Biochemist: An acidic protein surface with exposed hydrophobic side chains poses a chemical problem: a binder has to cover the greasy parts without stranding polar groups away from water. Our target is such a protein, the DNA mimic protein DMP19 C-terminal domain-containing protein from Bacteroidota.

The target sequence is: MTREEVQPAWEIIVDKGFSNYQSLTRDERVWFNLEPLTTGGISDHYINYGAEYNKDTIKDLEYIECHEVANLLKRMNRFFLWGRPSKNIDRRNRQIMRIGDKHPDLLDEIDAKYWKLNDGLEKTLMEHINRTGIGLIK

The starting design, an 88-residue minibinder, is: MTEAERIADEALREAEKVVQREAAEASKGEGELKTYRATVMAANDNGDEYKGTVDVEAKSGKHISWMPVYAFLRKRGWKVRVIFLAEL

Backbone model:
């Protein structure tokens, strides 16, 4: 299935994750947490809802064997107090903007490394969605 | 459309212009353009919800910056919850 074909199922999973994150199955959680990375890279993970679940996102990346991407998230986390991005999206966005102002070259380096990995992550995520059947409307 | 939804939609239309301009600049050179549909979901502090779409032409996802969507909506009191991207 293509990205367009799975979009209706994605809207259901998004609503489910925002309403009750704990109700997501493991396979649904992989999609819910990884989607910001595949669409907009590292910066989208940190400015979007996904960084509220940053630790789980790292585990989910490791679960589908995307270790290089997981390591980039761990590297990004070192810029946050106690290695933890704020769970509050507004505070987190201010944190990211300050990090970008102070370390623009380092963020550019991490971003460039991610985009070299993006096609592989996208393929692996789509294979996961298709293999598990979570892209089908039930 | 409610007044709250209209405010969010105006911010999204402003952001769309910036996203399209930057994607076109980043996509200069050889390569086929693809159409990407972004579905944007946002909420404000009053609990109002907004859903809108943007179509952007670009060579790939790396040629599109969605930061203007976050910035323009936040300026109007709207928090982006998700951007879902589909290649058309």
């Amino acid at each position: 299935m293509t990205r367009e074909e799975v979009q209706p199922a994605w809207e259901i999973i998004v609503d489910k994750g925002f309403s009750n994150y704990q109700s997501l199955t493991r396979d649904e959680r992989v999609w819910f947490n990884l989607e910001p990375l595949t669409t907009g890279g590292i910066s989208d993970h940190y400015i979007n809802y996904g960084a509220e679940y940053n630790k789980d996102t790292i585990k989910d990346l490791e679960y589908i064997e995307c270790h290089e991407v997981a390591n980039l998230l761990k590297r990004m986390n070192r810029f946050f107090l106690w290695g933890r991005p704020s769970k509050n999206i507004d505070r987190r966005n201010r944190q990211i903007m300050r990090i970008g102002d102070k370390h623009p070259d380092l963020l550019d380096e991490i971003d460039a490394k991610y985009w070299k990995l993006n096609d592989g992550l996208e393929k692996t995520l789509m294979e996961h969605i298709n293999r598990t059947g979570i892209g089908l409307i039930k | 459309m409610t007044e709250a939804e209209r405010i969010a939609d105006e911010a999204l239309r402003e952001a769309e212009k910036v996203v399209q301009r930057e994607a076109a600049e980043a996509s200069k050179g050889e390569g086929e353009l693809k159409t990407y549909r972004a579905t944007v979901m946002a909420a404000n502090d009053n609990g109002d919800e907004y859903k809108g779409t943007v179509d952007v032409e670009a060579k790939s996802g790396k040629h599109i910056s969605w930061m203007p969507v976050y910035a323009f909506l936040r300026k109007r009191g709207w928090k982006v919850r998700v951007i879902f991207l589909a290649e058309l």

Structural biologist: The structures and binding effects all come from computation, not measurement. Each candidate is compared with the parent, the best design up to that point.

Biochemist: Judge F to L at position 84, on the binder's third strand. Does binding drop?

Structural biologist: Yes, it is predicted to drop. Leucine stays hydrophobic but gives up the aromatic ring. Neither design can be placed reliably on the target, so contacts cannot explain the difference.

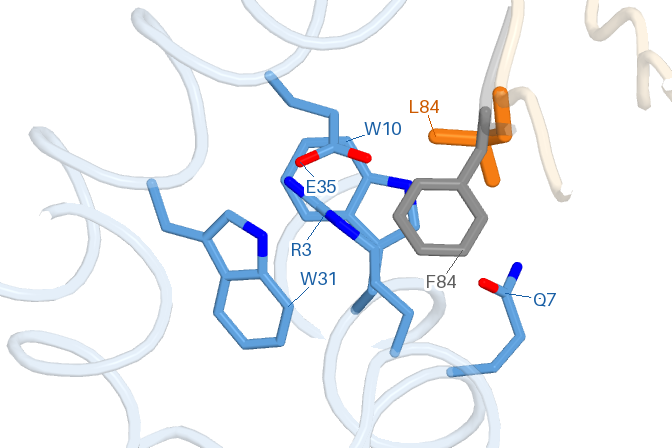
F to L at position 84, with the old side chain gray, the new one orange, and target residues including Q7, W10 and E35 blue. Here and below, any dashes link polar atoms that lie close in one sampled model; some don't hold up in repeat predictions, and the text doesn't count them.

Biochemist: Does V to H at position 82, on the same strand, make a better binder than the parent?

Structural biologist: No, a poorer one in the prediction. Histidine is larger and more polar than valine, but again neither design has a dependable binding geometry to interpret. The starting design remains the parent.

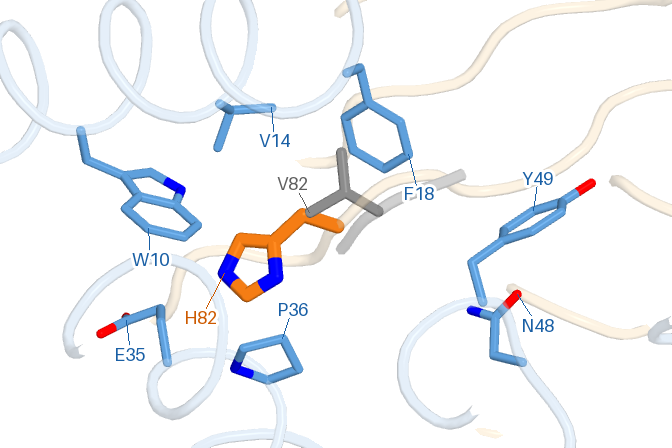
V to H at position 82, shown with target W10, V14 and F18.

Biochemist: How would you describe the impact of V to T at position 82?

Structural biologist: Positive and large, by prediction. The previously uncertain complex becomes well defined, with binder T82 hydrogen bonding to target W10 and resting against W10 and V14. Threonine has nearly valine's shape, with a hydroxyl replacing a methyl, so it probably satisfies the indole NH while still fitting the hydrophobic surface. This candidate becomes the parent.

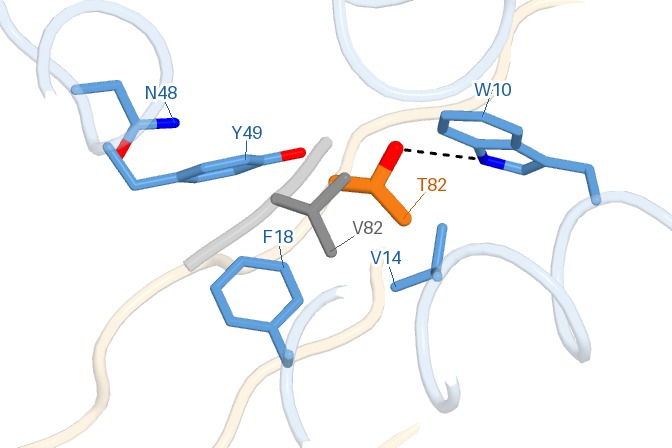
V to T at position 82, shown with target W10, V14 and F18.

Biochemist: True or false: M to F at position 67, in the binder's second helix, would favor binding.

Structural biologist: False; predicted binding is about the same. Methionine lies against target I47, whereas phenylalanine only grazes it. That contact seems to tolerate some loosening, and the parent keeps M67.

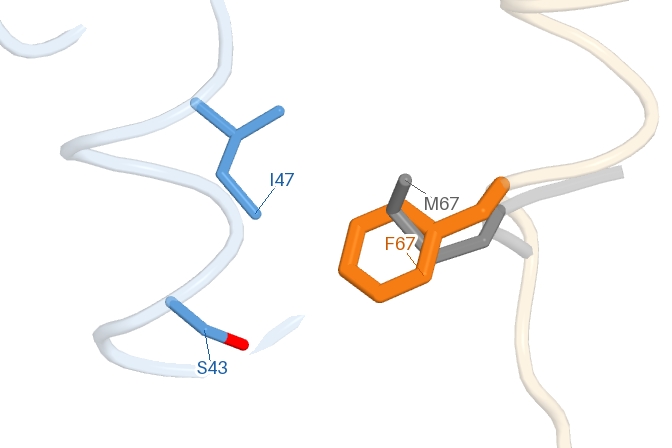
M to F at position 67, shown with target S43 and I47.

Biochemist: Does F to I at position 84 leave binding intact?

Structural biologist: No, it severely impairs modelled binding. In the parent, F84 nestles among target R3, Q7, W10 and E35; with isoleucine, the binder has no reliable placement. A flat ring can cover both tryptophan and the carbon stems of polar side chains, which the smaller, branched isoleucine probably cannot. That may also account for leucine.

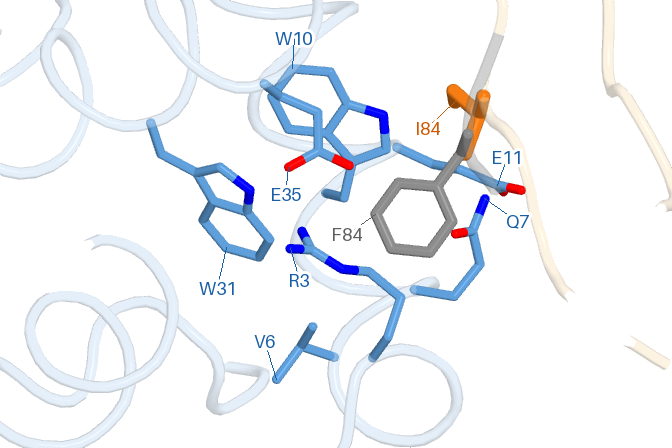
F to I at position 84, shown with target R3, Q7, W10 and E35.

Biochemist: Take T to I at position 82. Does binding fall?

Structural biologist: Yes, it is predicted to fall steeply. Isoleucine cannot make threonine's hydrogen bond to target W10, and the complex becomes uncertain, as with valine. Hydrophobic contact with W10 and V14 is apparently not enough.

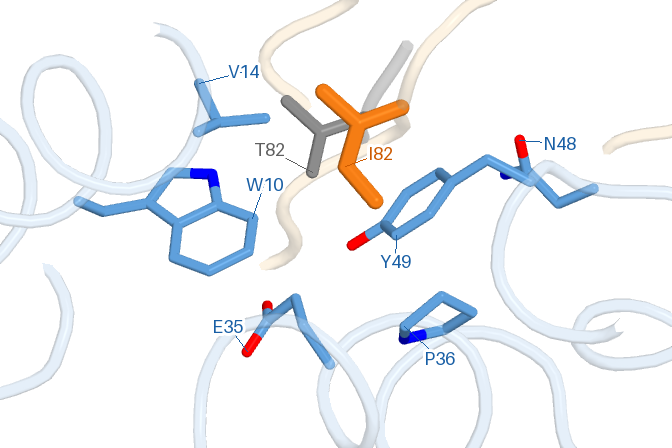
T to I at position 82, shown with target W10, V14 and E35.

Biochemist: Is the candidate with F to Y at position 84 a better binder than the parent?

Structural biologist: No, it is computed to be far poorer. The fit against target R3, Q7, W10 and E35 gives way to an unresolved arrangement. Tyrosine adds only a hydroxyl, so I infer that the ring's tip lacks room or a polar partner for it.

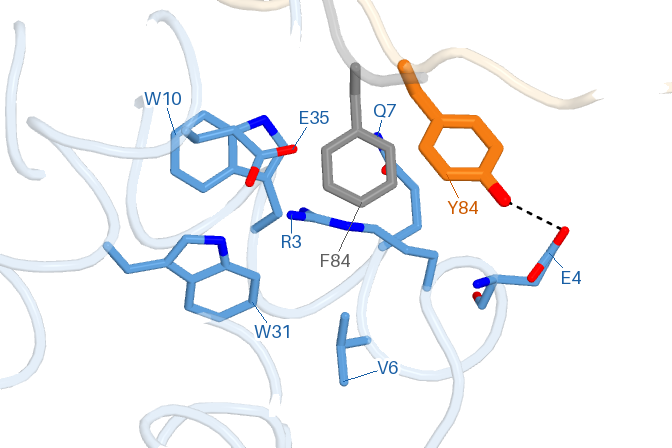
F to Y at position 84, shown with target R3, Q7, W10, W31 and E35.

Biochemist: What is the impact of K to Y at position 62, in a binder loop?

Structural biologist: Strongly negative, the prediction says. Binder K62 leans on target W115, while the tyrosine candidate finds no convincing position. Lysine's flexible chain and positive charge may suit an indole on an acidic surface better than a rigid, neutral ring does.

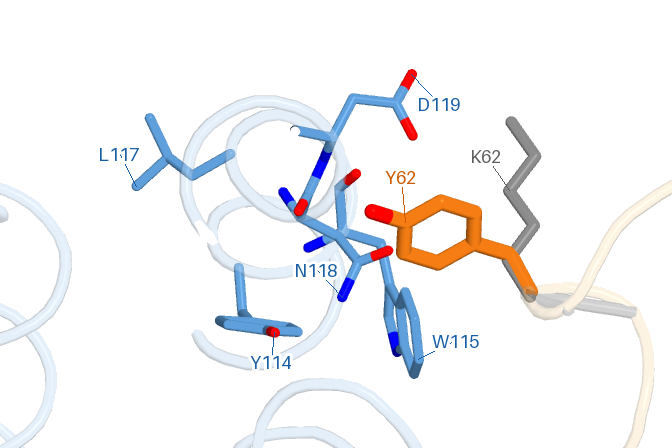
K to Y at position 62, overlaid on the parent's pose, with target Y114, W115 and D119.

Biochemist: True or false: K to E at position 51, on the binder's second strand, would favor binding.

Structural biologist: False; it is expected to disfavor binding heavily. Binder K51 forms a salt bridge with target E11, and after the change the docking is uncertain. Reversing the charge presumably turns attraction into repulsion.

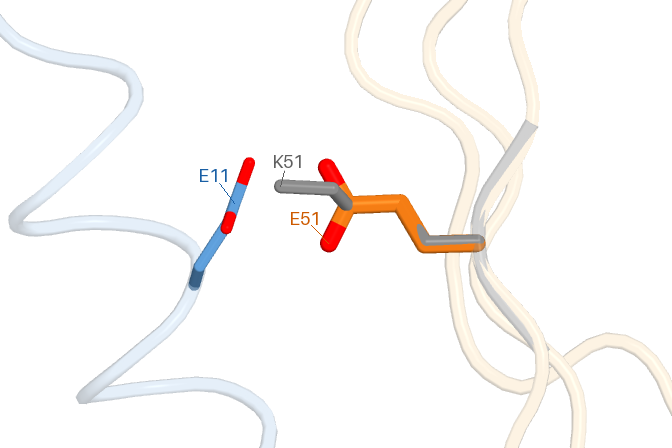
K to E at position 51, overlaid on the parent's pose, with target E11.

Biochemist: Does binding survive M to K at position 41, on the binder's first strand?

Structural biologist: No, predicted binding suffers badly. Methionine lies along target E11, and with lysine no trustworthy complex emerges. One might expect a salt bridge, so the contacts leave this unexplained. Perhaps another positive charge is poorly accommodated where binder K51 already pairs with E11.

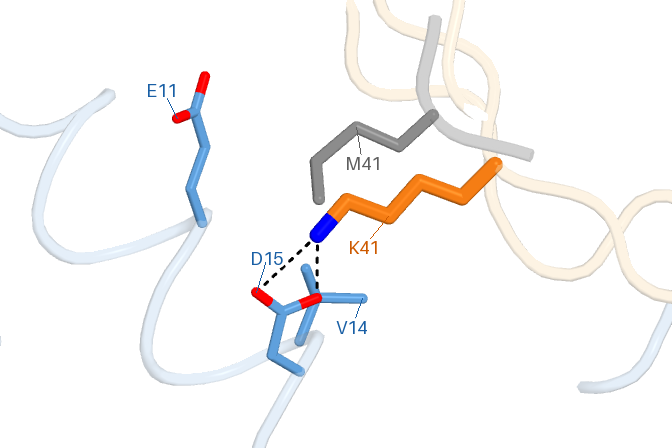
M to K at position 41, shown with target E11, V14 and D15.

Biochemist: Judge K to W at position 62. Does binding drop?

Structural biologist: Yes, sharply, in the model. Lysine's contact with target W115 is traded for an ill-defined complex. As with tyrosine, bulk or lost charge could be responsible; an aromatic target residue does not necessarily call for an aromatic partner.

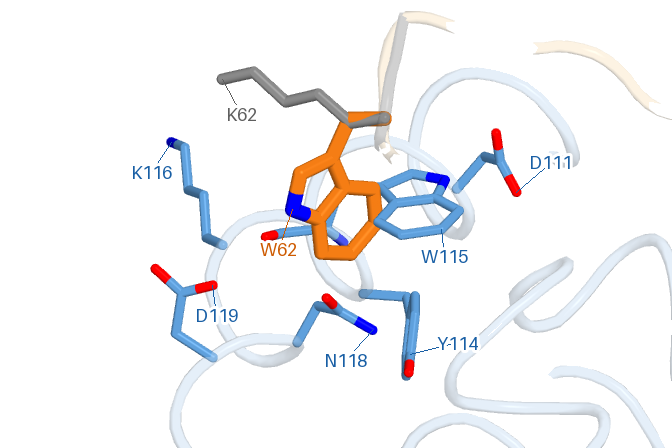
K to W at position 62, overlaid on the parent's pose, with target Y114, W115 and D119.

Biochemist: Does M to I at position 41 give a better binder?

Structural biologist: No, a poorer one by prediction. Both side chains rest against target E11, so the contacts alone do not say why. Together with lysine, this suggests a preference for a neutral, unbranched chain. M41 stays.

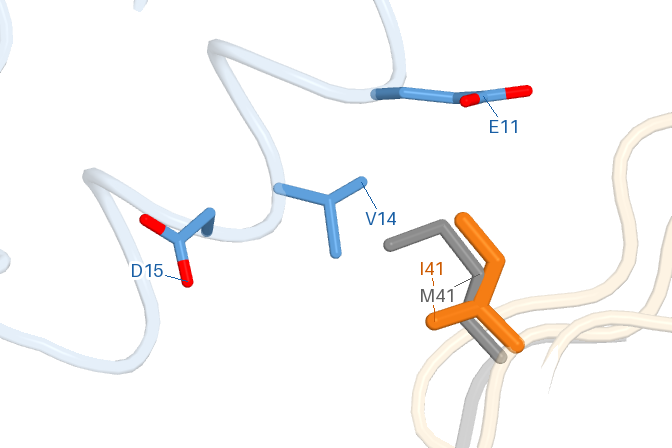
M to I at position 41, shown with target E11, V14 and D15.

Biochemist: How would you describe the effect of A to V at position 86, on the binder's third strand?

Structural biologist: Positive, according to the prediction. Alanine only brushes target R3 and E4, whereas valine sits firmly against E4. Its extra methyl groups probably close a gap at the interface. The new parent carries V86 along with T82.

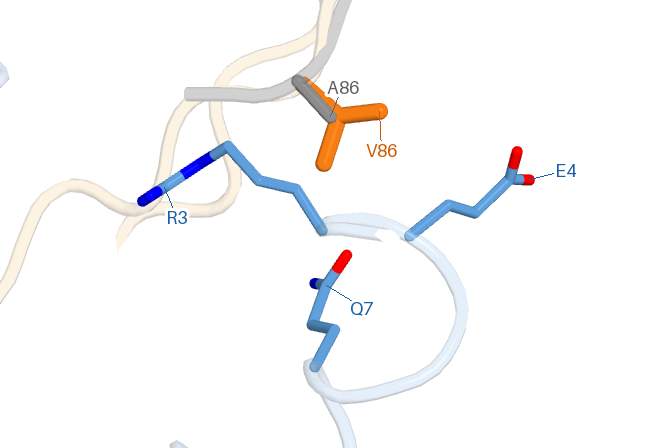
A to V at position 86, shown with target R3, E4 and Q7.

Biochemist: True or false: in this parent, T to I at position 82 would favor binding.

Structural biologist: False; computed binding is again far worse. The hydroxyl that bonds to target W10 is gone, and so is the well-defined complex. V86 does not appear to compensate.

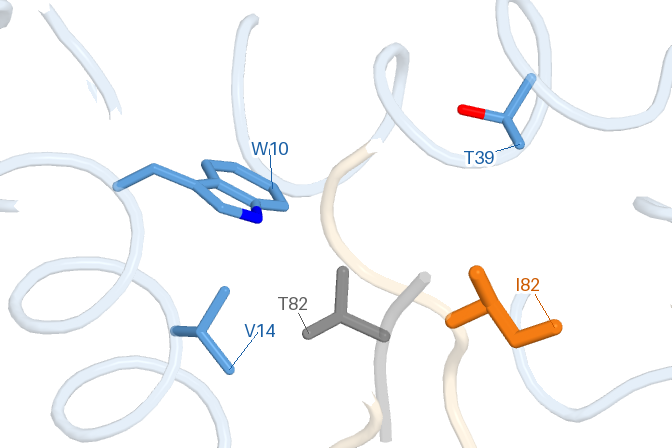
T to I at position 82, shown with target W10, V14 and T39.

Biochemist: Does F to S at position 84 leave binding intact?

Structural biologist: No, it is predicted to impair it greatly. Serine hydrogen bonds to target Q7 and W10, but the ring's packing against R3, Q7, W10 and E35 disappears. Elsewhere, binder M41 gains contact with target V14, and binder T39 loses its hydrogen bond to target Q7. The new interactions seemingly cannot repay the loss of so much covered surface.

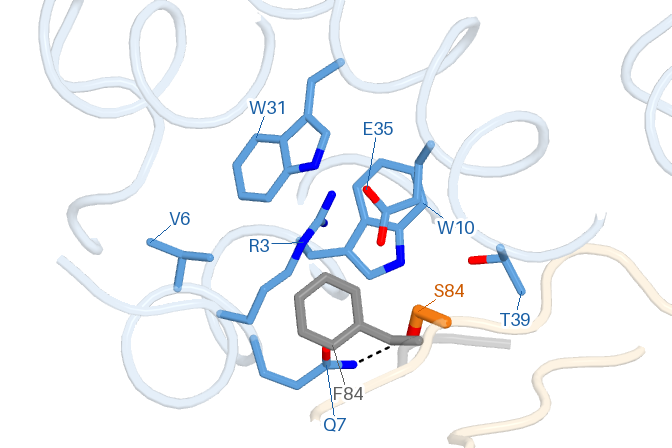
F to S at position 84, shown with target R3, Q7, W10 and E35.

Biochemist: Judge E to K at position 49, on the binder's second strand. Does binding drop?

Structural biologist: No, predicted binding climbs. Glutamate puts a negative charge close to target D15, whereas lysine forms a salt bridge with it. The change likely removes a repulsion and adds an attraction at once, and it is kept.

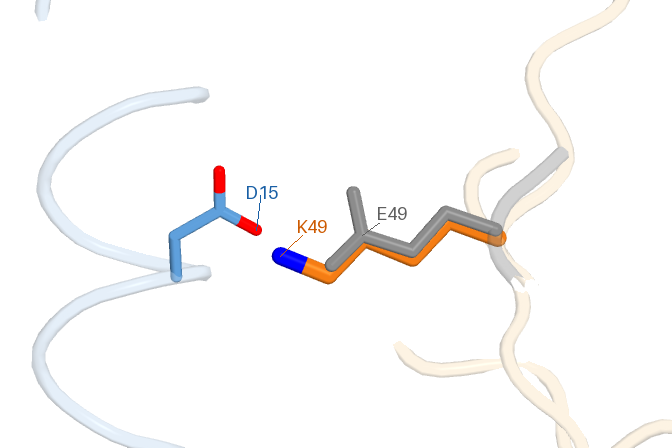
E to K at position 49, shown with target D15.

Biochemist: Which design ranks highest overall?

Structural biologist: The one combining V to T at position 82, A to V at position 86 and E to K at position 49. It is predicted to bind far better than the start, with a confidently modelled interface.

Its sequence is: MTEAERIADEALREAEKVVQREAAEASKGEGELKTYRATVMAANDNGDKYKGTVDVEAKSGKHISWMPVYAFLRKRGWKVRTIFLVEL

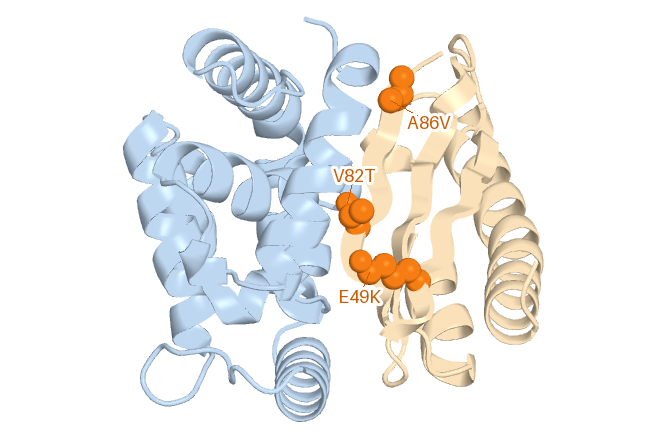
The whole final complex, with the target pale blue, the binder pale orange, and side chains that differ from the start as orange spheres.

Biochemist: So what does this target want from a binder?

Structural biologist: The predictions favor a third strand closely matched to the target helix bearing W10. Binder position 82 needs a small side chain that both packs and hydrogen bonds, as threonine does. Position 84 favors phenylalanine's plain ring, and position 86 valine over alanine.

Around that strand, they favor positive charges facing the target's acids: binder K49 with D15, and K51 with E11. Methionine is preferred at binder position 41, and lysine at 62 against target W115, while 67 accepts methionine or phenylalanine.

Other modelled contacts are untested by any change at those positions. Binder R74 pairs with target D90, and binder R81 with target D15 while touching F18. Binder T39 and Y70 hydrogen bond to target Q7 and N48 respectively, and the backbone of binder I83 bonds to target T39.

On the binder, the predictions argue against valine, isoleucine or histidine at 82; leucine, isoleucine, serine or tyrosine at 84; large aromatics at 62; lysine or isoleucine at 41; and acidic side chains at 49 or 51.